Edits to a minibinder designed against SecB

The target was the protein-export protein SecB, from Pseudomonadota.

Target sequence: MSDQGFAGNPGGNGHSNGNGDGADPQAPRVQVVAQFVRDLSFENPGAPGNAPGRPQIDFGVDLQAKRLEGEHYEVELKLRVSAKVEEKPMFLLELVYAGLFLIQNVPEDVIQRVLLIDGPHLLFPFARRIVADAVRDGGMPPLMIEPIDFAGLYRAKQLELQQQQASGQTVV

Starting binder sequence: EKVSIKLSEGPADVDPEVLQRFLRIALLLLRRFGEDAEVSVQFTKEKDEDDGDEYYHLRITIRSKGRESRIRLRFRQ

Computed backbone of the complex, before any changes:
Amino acid sequence: MSDQGFAGNPGGNGHSNGNGDGADPQAPRVQVVAQFVRDLSFENPGAPGNAPGRPQIDFGVDLQAKRLEGEHYEVELKLRVSAKVEEKPMFLLELVYAGLFLIQNVPEDVIQRVLLIDGPHLLFPFARRIVADAVRDGGMPPLMIEPIDFAGLYRAKQLELQQQQASGQTVV
Amino acid sequence: EKVSIKLSEGPADVDPEVLQRFLRIALLLLRRFGEDAEVSVQFTKEKDEDDGDEYYHLRITIRSKGRESRIRLRFRQ
Repeated sequence: MSDQGFAGNPGGNGHSNGNGDGADPQAPRVQVVAQFVRDLSFENPGAPGNAPGRPQIDFGVDLQAKRLEGEHYEVELKLRVSAKVEEKPMFLLELVYAGLFLIQNVPEDVIQRVLLIDGPHLLFPFARRIVADAVRDGGMPPLMIEPIDFAGLYRAKQLELQQQQASGQTVV
Repeated sequence: EKVSIKLSEGPADVDPEVLQRFLRIALLLLRRFGEDAEVSVQFTKEKDEDDGDEYYHLRITIRSKGRESRIRLRFRQ
């Protein structure tokens, strides 16, 4: 993306859209403005006796999104990795990886899906690399966390809300 | 590329291998910024009240272009 931006190539208008022939300022746009580590915590208590067993990995994911000024939004991808060998802690890693997004000409309900599905999906490969690098540089075996189904997480939440509405249930 | 590191306080008897591991992680994160950054480093040794063991703590704050990152590393001596 060196000098054209996301406006696309307006070419000779071979497509059926005769809508002005230039970049459409009303077209939907989602742009990653910046990414950065907001918080990284790594704890290695040092397994007593150098236990050589295969580590058990407990992995947690949490997402947070909020609107900033104007058409800017922030997504935080929160990852937690806890490793144990024979019930003794080997390491604990927590990462908050943030992305700043510019979202234009997108309906409000679609923005939520962008922030909770597409945003985390874009951030995850970078966050995964940081986790792997931190674990390796901390002297531990290589760790590659598995891909996360953000769309599935979003759908499960929406189904839960829909079932509450269909049942007429009042949340206590 | 300009990086300045200030230690506000540091343990007198740190194991060099421990320090090297901390610095590697810090350098990894600094390279991701890829530009001038102000780096503040606090390296301490603290006793955990729950288990009575001493731990090294490295706290790094990186500021670049109005953003702030915090890195906290903790491991047993």

All structures and all changes in binding described here were computed predictions, and none was checked by experiment.

The first step combined R21D, in the binder's first helix, with R70E, in its fourth strand, and ranked far worse than the starting design. R21 had lain at the fringe of target D137 and G138, while R70 had formed backbone hydrogen bonds with target R38 and L40. The variant could not be placed reliably on SecB. Both edits put negative charge near target aspartates, D137 and D39, so repulsion was a plausible cause. The starting design remained the baseline.

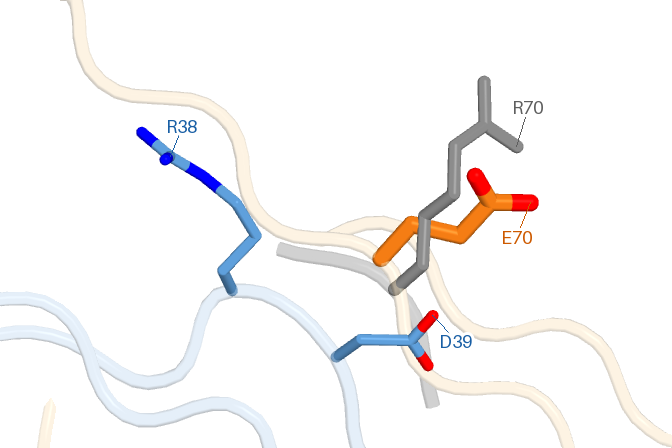
R70E on the earlier design's pose, with the old side chain in gray, the new one in orange, and target R38 and D39 in blue. Throughout, dashed lines are the polar contacts of just the one model drawn; the text goes by what most predictions agree on, which may be fewer bonds.

E68V and I71K, both in the fourth strand, were together expected to hurt binding and were dropped. E68 had only grazed target F36, V37 and R38, whereas I71 had rested against target L40. No dependable pose emerged. A charged lysine would be a poor partner for that leucine, although its effect could not be separated from that of the valine.

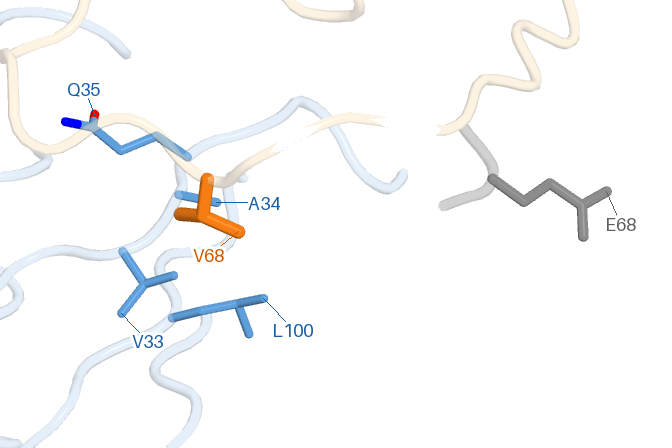
E68V on the earlier design's pose, near target V33, A34, Q35 and L100.

With V3I and L29E, the ranking was essentially unchanged. Position 3, in the first strand, made no lasting contact with SecB in either form. In the helix, E29 kept the leucine's contact with target V37 and added a hydrogen bond to its backbone, while binder R32 settled against target F36. The cost of bringing a charge beside a hydrophobic residue may have offset these gains. Neither edit was kept.

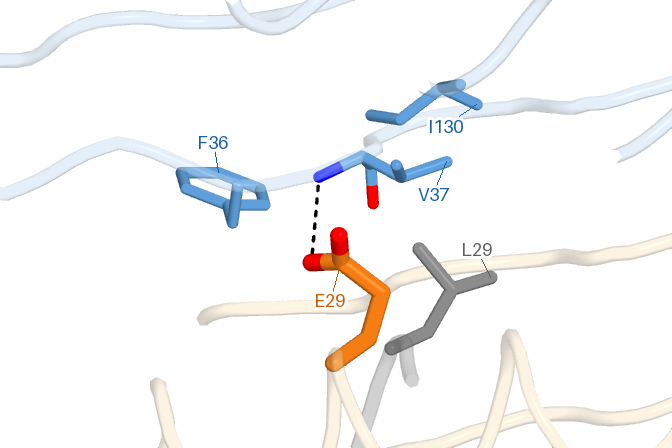
L29E, with the old binder laid onto the new pose, beside target F36, V37 and I130.

The pair D53I and R76G was predicted to improve binding and became the baseline. In the third strand, D53 had made no steady contact, but I53 lay against target P45, a suitable partner for a nonpolar side chain. At the end of the fourth strand, R76 had merely brushed target N44, P45 and G46, whereas G76 formed a backbone hydrogen bond with N44. Binder F75 also gained contacts with target F42 and G138, as L73 eased away from F42. The flexibility of glycine may have let the strand pairing extend, but neither edit was tried alone.

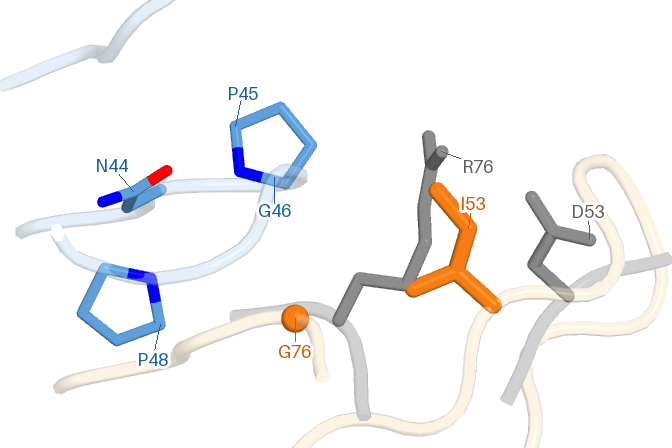
R76G and D53I beside target N44, P45, G46 and P48.

A variant carrying Y55F and F75Y was predicted to bind more weakly and was set aside. Without its hydroxyl, the third-strand residue 55 no longer held against target P45. Y75 stayed against target N44 and G138 but lost F42. Elsewhere, binder F33 reached target F36, while R24 lost its contact with target D137 and R70 its salt bridge with target D39. Even these small changes to aromatic rings appeared to disturb the fit.

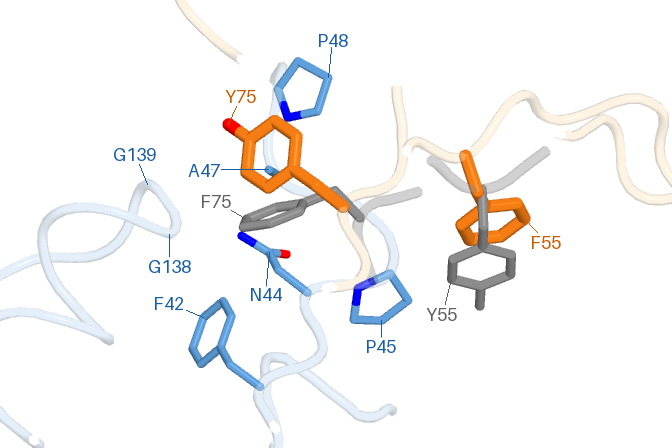
F75Y and Y55F among target F42, N44, P45 and G138.

R74F, made alone in the fourth strand, ranked far worse. The arginine had lain along target E43 and formed a salt bridge with it, while its backbone bonded to target F42 and N44. With phenylalanine, no credible arrangement of the complex was found. An uncharged ring cannot replace an ion pair, which suggested that the salt bridge helped hold the strand in place. The baseline kept R74.

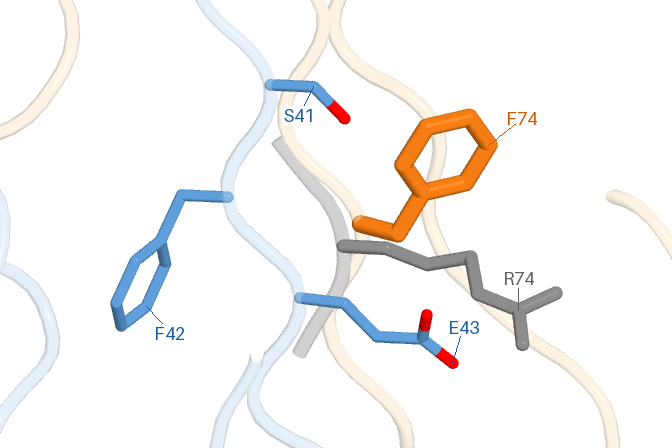
R74F beside target S41, F42 and E43.

R72W together with R74E was expected to hurt binding severely. R72 had formed a salt bridge with target D39, touched S41 and made backbone bonds with L40 and F42. The edits removed this salt bridge and the one from R74, and set a glutamate opposite target E43. The binder's position became uncertain, plausibly through charge repulsion and the bulk of tryptophan, and both edits were discarded.

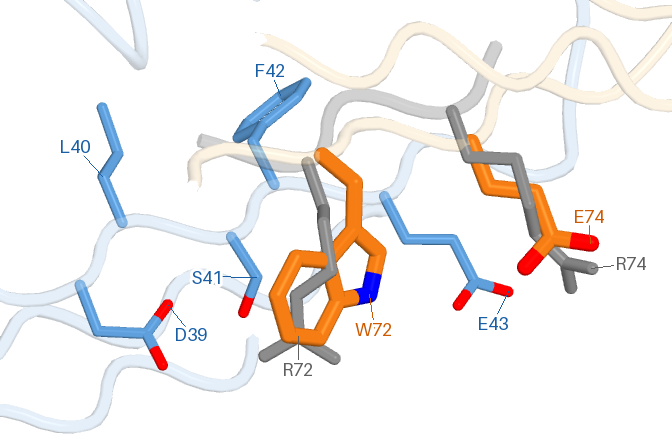
R72W and R74E on the earlier design's pose, along target D39 to E43.

The next step, S69N with I71V in the fourth strand, was predicted to impair binding. S69 had been hydrogen-bonded to the backbone of target V37, but the longer asparagine leaned against target R38 instead. V71 still touched target L40, though with a smaller side chain. The lost bond or the reduced hydrophobic cover could have been responsible, and the baseline stood.

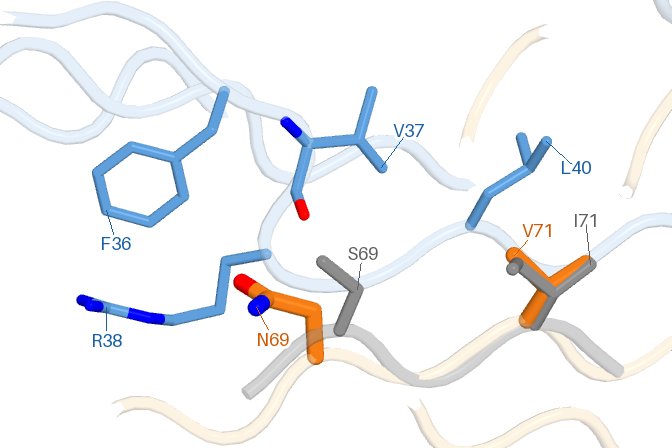
S69N and I71V near target F36, V37, R38 and L40.

Combining R32S and F75E gave a design predicted to bind much more weakly, which was not retained. In the helix, R32 had made only glancing contact with target Y97 and I130, whereas F75 had nestled against target F42, N44 and G138. No trustworthy pose remained. Placing a carboxylate in the phenylalanine's largely nonpolar site seemed the likelier cause, though the loss of the arginine may have contributed.

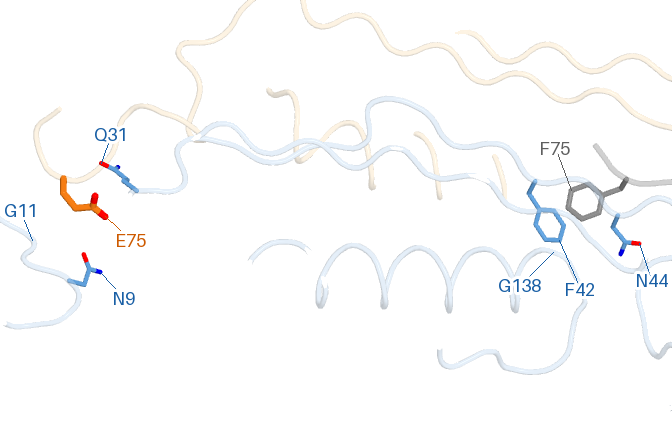
F75E on the earlier design's pose, near target F42, N44 and G138.

The neighbouring edits R72H and L73F ranked better, and both were carried forward. H72 gave up the salt bridge with target D39 and the contact with S41 but preserved the backbone bonds with L40 and F42. Where L73 had scarcely reached target F42, F73 fitted against L40, F42 and A134, apparently filling a hydrophobic space between the target's strand and helix. In the binder's helix, R32 gained a salt bridge with target D133 and F33 met target V37, while R24 left target D137. Better packing probably outweighed the lost ion pair, although the edits were not separated.

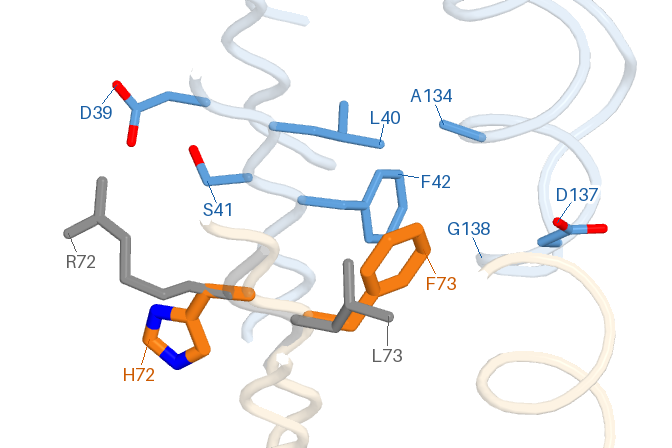
R72H and L73F with target D39, L40, F42 and A134.

On this new baseline, R74F was predicted to impair binding greatly and was rejected. F74 kept the backbone bonds with target F42 and N44 and still lay against E43, but the salt bridge was gone, as was the contact between binder Y55 and target P45. Because the strand pairing survived, the result pointed to the arginine's charge as the important feature.

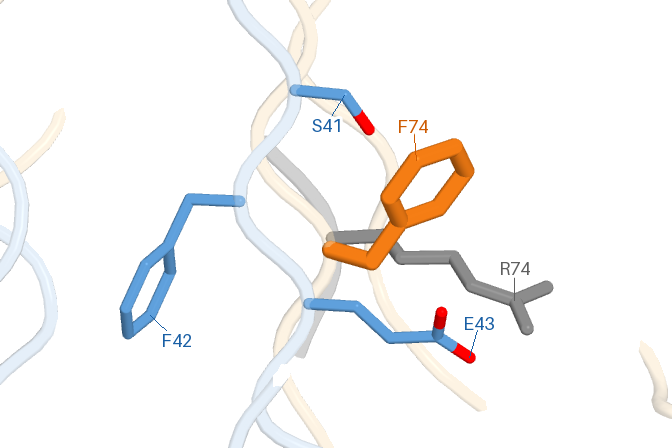
R74F alongside target S41, F42 and E43.

F75M was expected neither to help nor to hurt appreciably. Methionine preserved the contacts with target F42 and G138 and lost the one with N44. Taken with the tyrosine and glutamate variants, this suggested that the site needed a nonpolar side chain able to reach F42, whether aromatic or not. F75 stayed in the baseline.

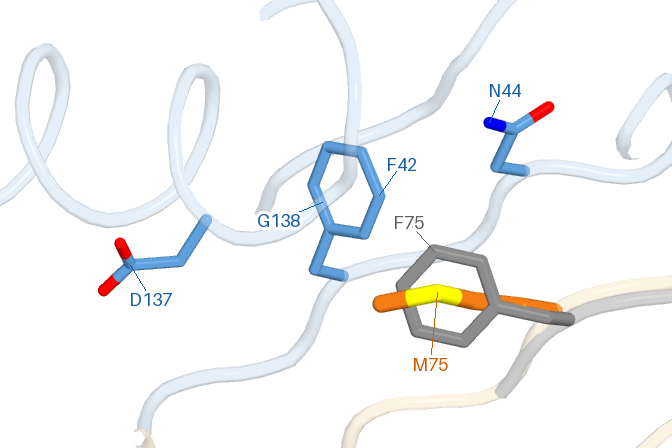
F75M near target F42, N44, D137 and G138.

The single edit H72F ranked far below the baseline and was not adopted. The backbone bonds with target L40 and F42 persisted, and the ring added a contact with target S41, so the contacts did not explain the decline. Since the tryptophan variant had also fared poorly, large hydrophobic rings may be ill suited to this polar face of the target strand.

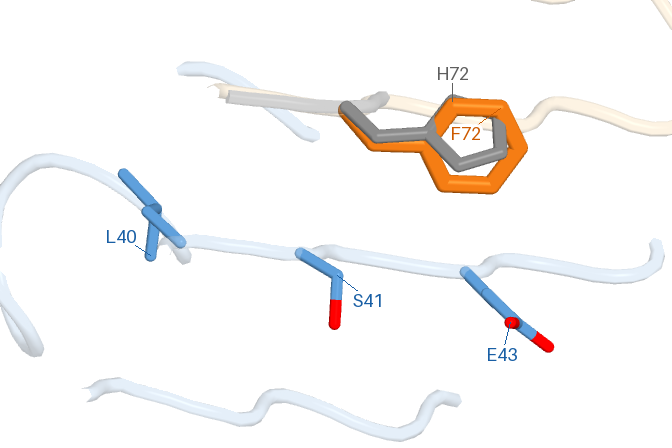
H72F near target L40, S41 and E43.

R32Y and R70M were jointly predicted to weaken binding, leaving the baseline unchanged. R32 had by then formed salt bridges with target D133 and D137. Tyrosine exchanged these for contact with target I130, and binder F33 lost its hold on target V37. M70 maintained the backbone bonds with target R38 and L40, so the clearer loss was at position 32, though removing a positive charge near target D39 may also have mattered.

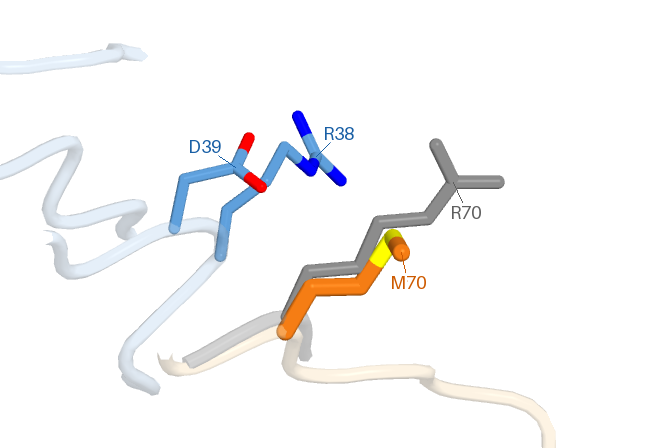
R70M beside target R38 and D39.

For R32Q with F73S, the prediction was much weaker binding, and neither edit was kept. Q32 lost the salt bridges and only skimmed target Q35, F36 and V37. The small, polar S73 gave up target L40 and A134 and hardly reached F42. The binder's helix seemed to shift, with F22 meeting target D137 and G138, I25 meeting A134, and F33 leaving V37. These new contacts apparently could not make up for losing both a charged and a hydrophobic anchor.

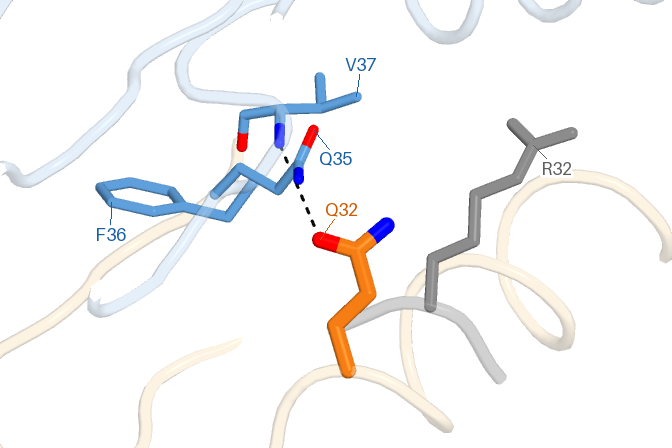
R32Q, with the old binder laid onto the new pose, near target Q35, F36 and V37.

R21F, in the binder's helix, was predicted to bind more tightly and became the baseline. The arginine had just brushed target G138, and the phenylalanine made similarly faint contact with D137 and G138. The contacts therefore offered no clear explanation for the gain.

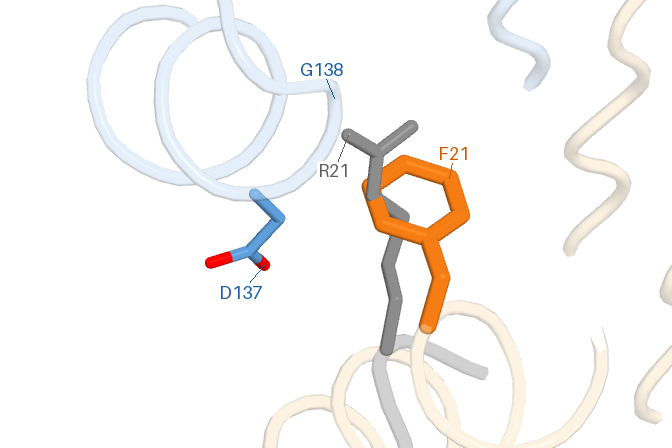
R21F near target D137 and G138.

This design was the best overall. It carried R21F, D53I, R72H, L73F and R76G, ranked far better than the start, and had a confidently predicted interface, although the contact between I53 and target P45 was no longer among its steady ones.

Final binder sequence: EKVSIKLSEGPADVDPEVLQFFLRIALLLLRRFGEDAEVSVQFTKEKDEDDGIEYYHLRITIRSKGRESRIHFRFGQ

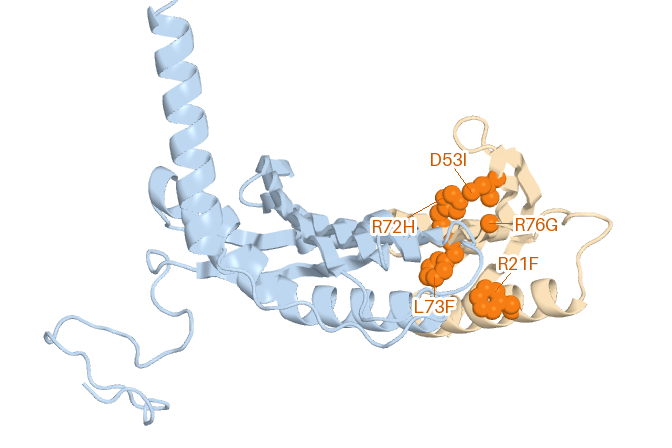
The whole final complex, with the target in pale blue, the binder in pale orange, and side chains that differ from the start as orange spheres.

Overall, the predictions favored a binder strand paired with target R38 to N44 through the backbones of residues 70, 72, 74 and 76, with glycine at 76 and a serine at 69 bonded to target V37. On the strand's hydrophobic face, they favored isoleucine at 71 against target L40, phenylalanine at 73 against F42 and A134, and phenylalanine or methionine at 75 against F42 and G138. On its polar face, arginine at 74 opposite target E43 had the clearest support, while position 72 accepted arginine or histidine. The preferred binder helix offered R32 to target D133 and D137, F33 to V37 and I130, and phenylalanine at the peripheral position 21, while Y55 in the third strand covered target P45. The predictions disfavored removing the positive charge at 74 or 32 and placing large hydrophobic rings at 72. Judging only from paired edits, they also argued against acidic residues at 21, 70 or 74 and charged or polar side chains at 71, 73 or 75.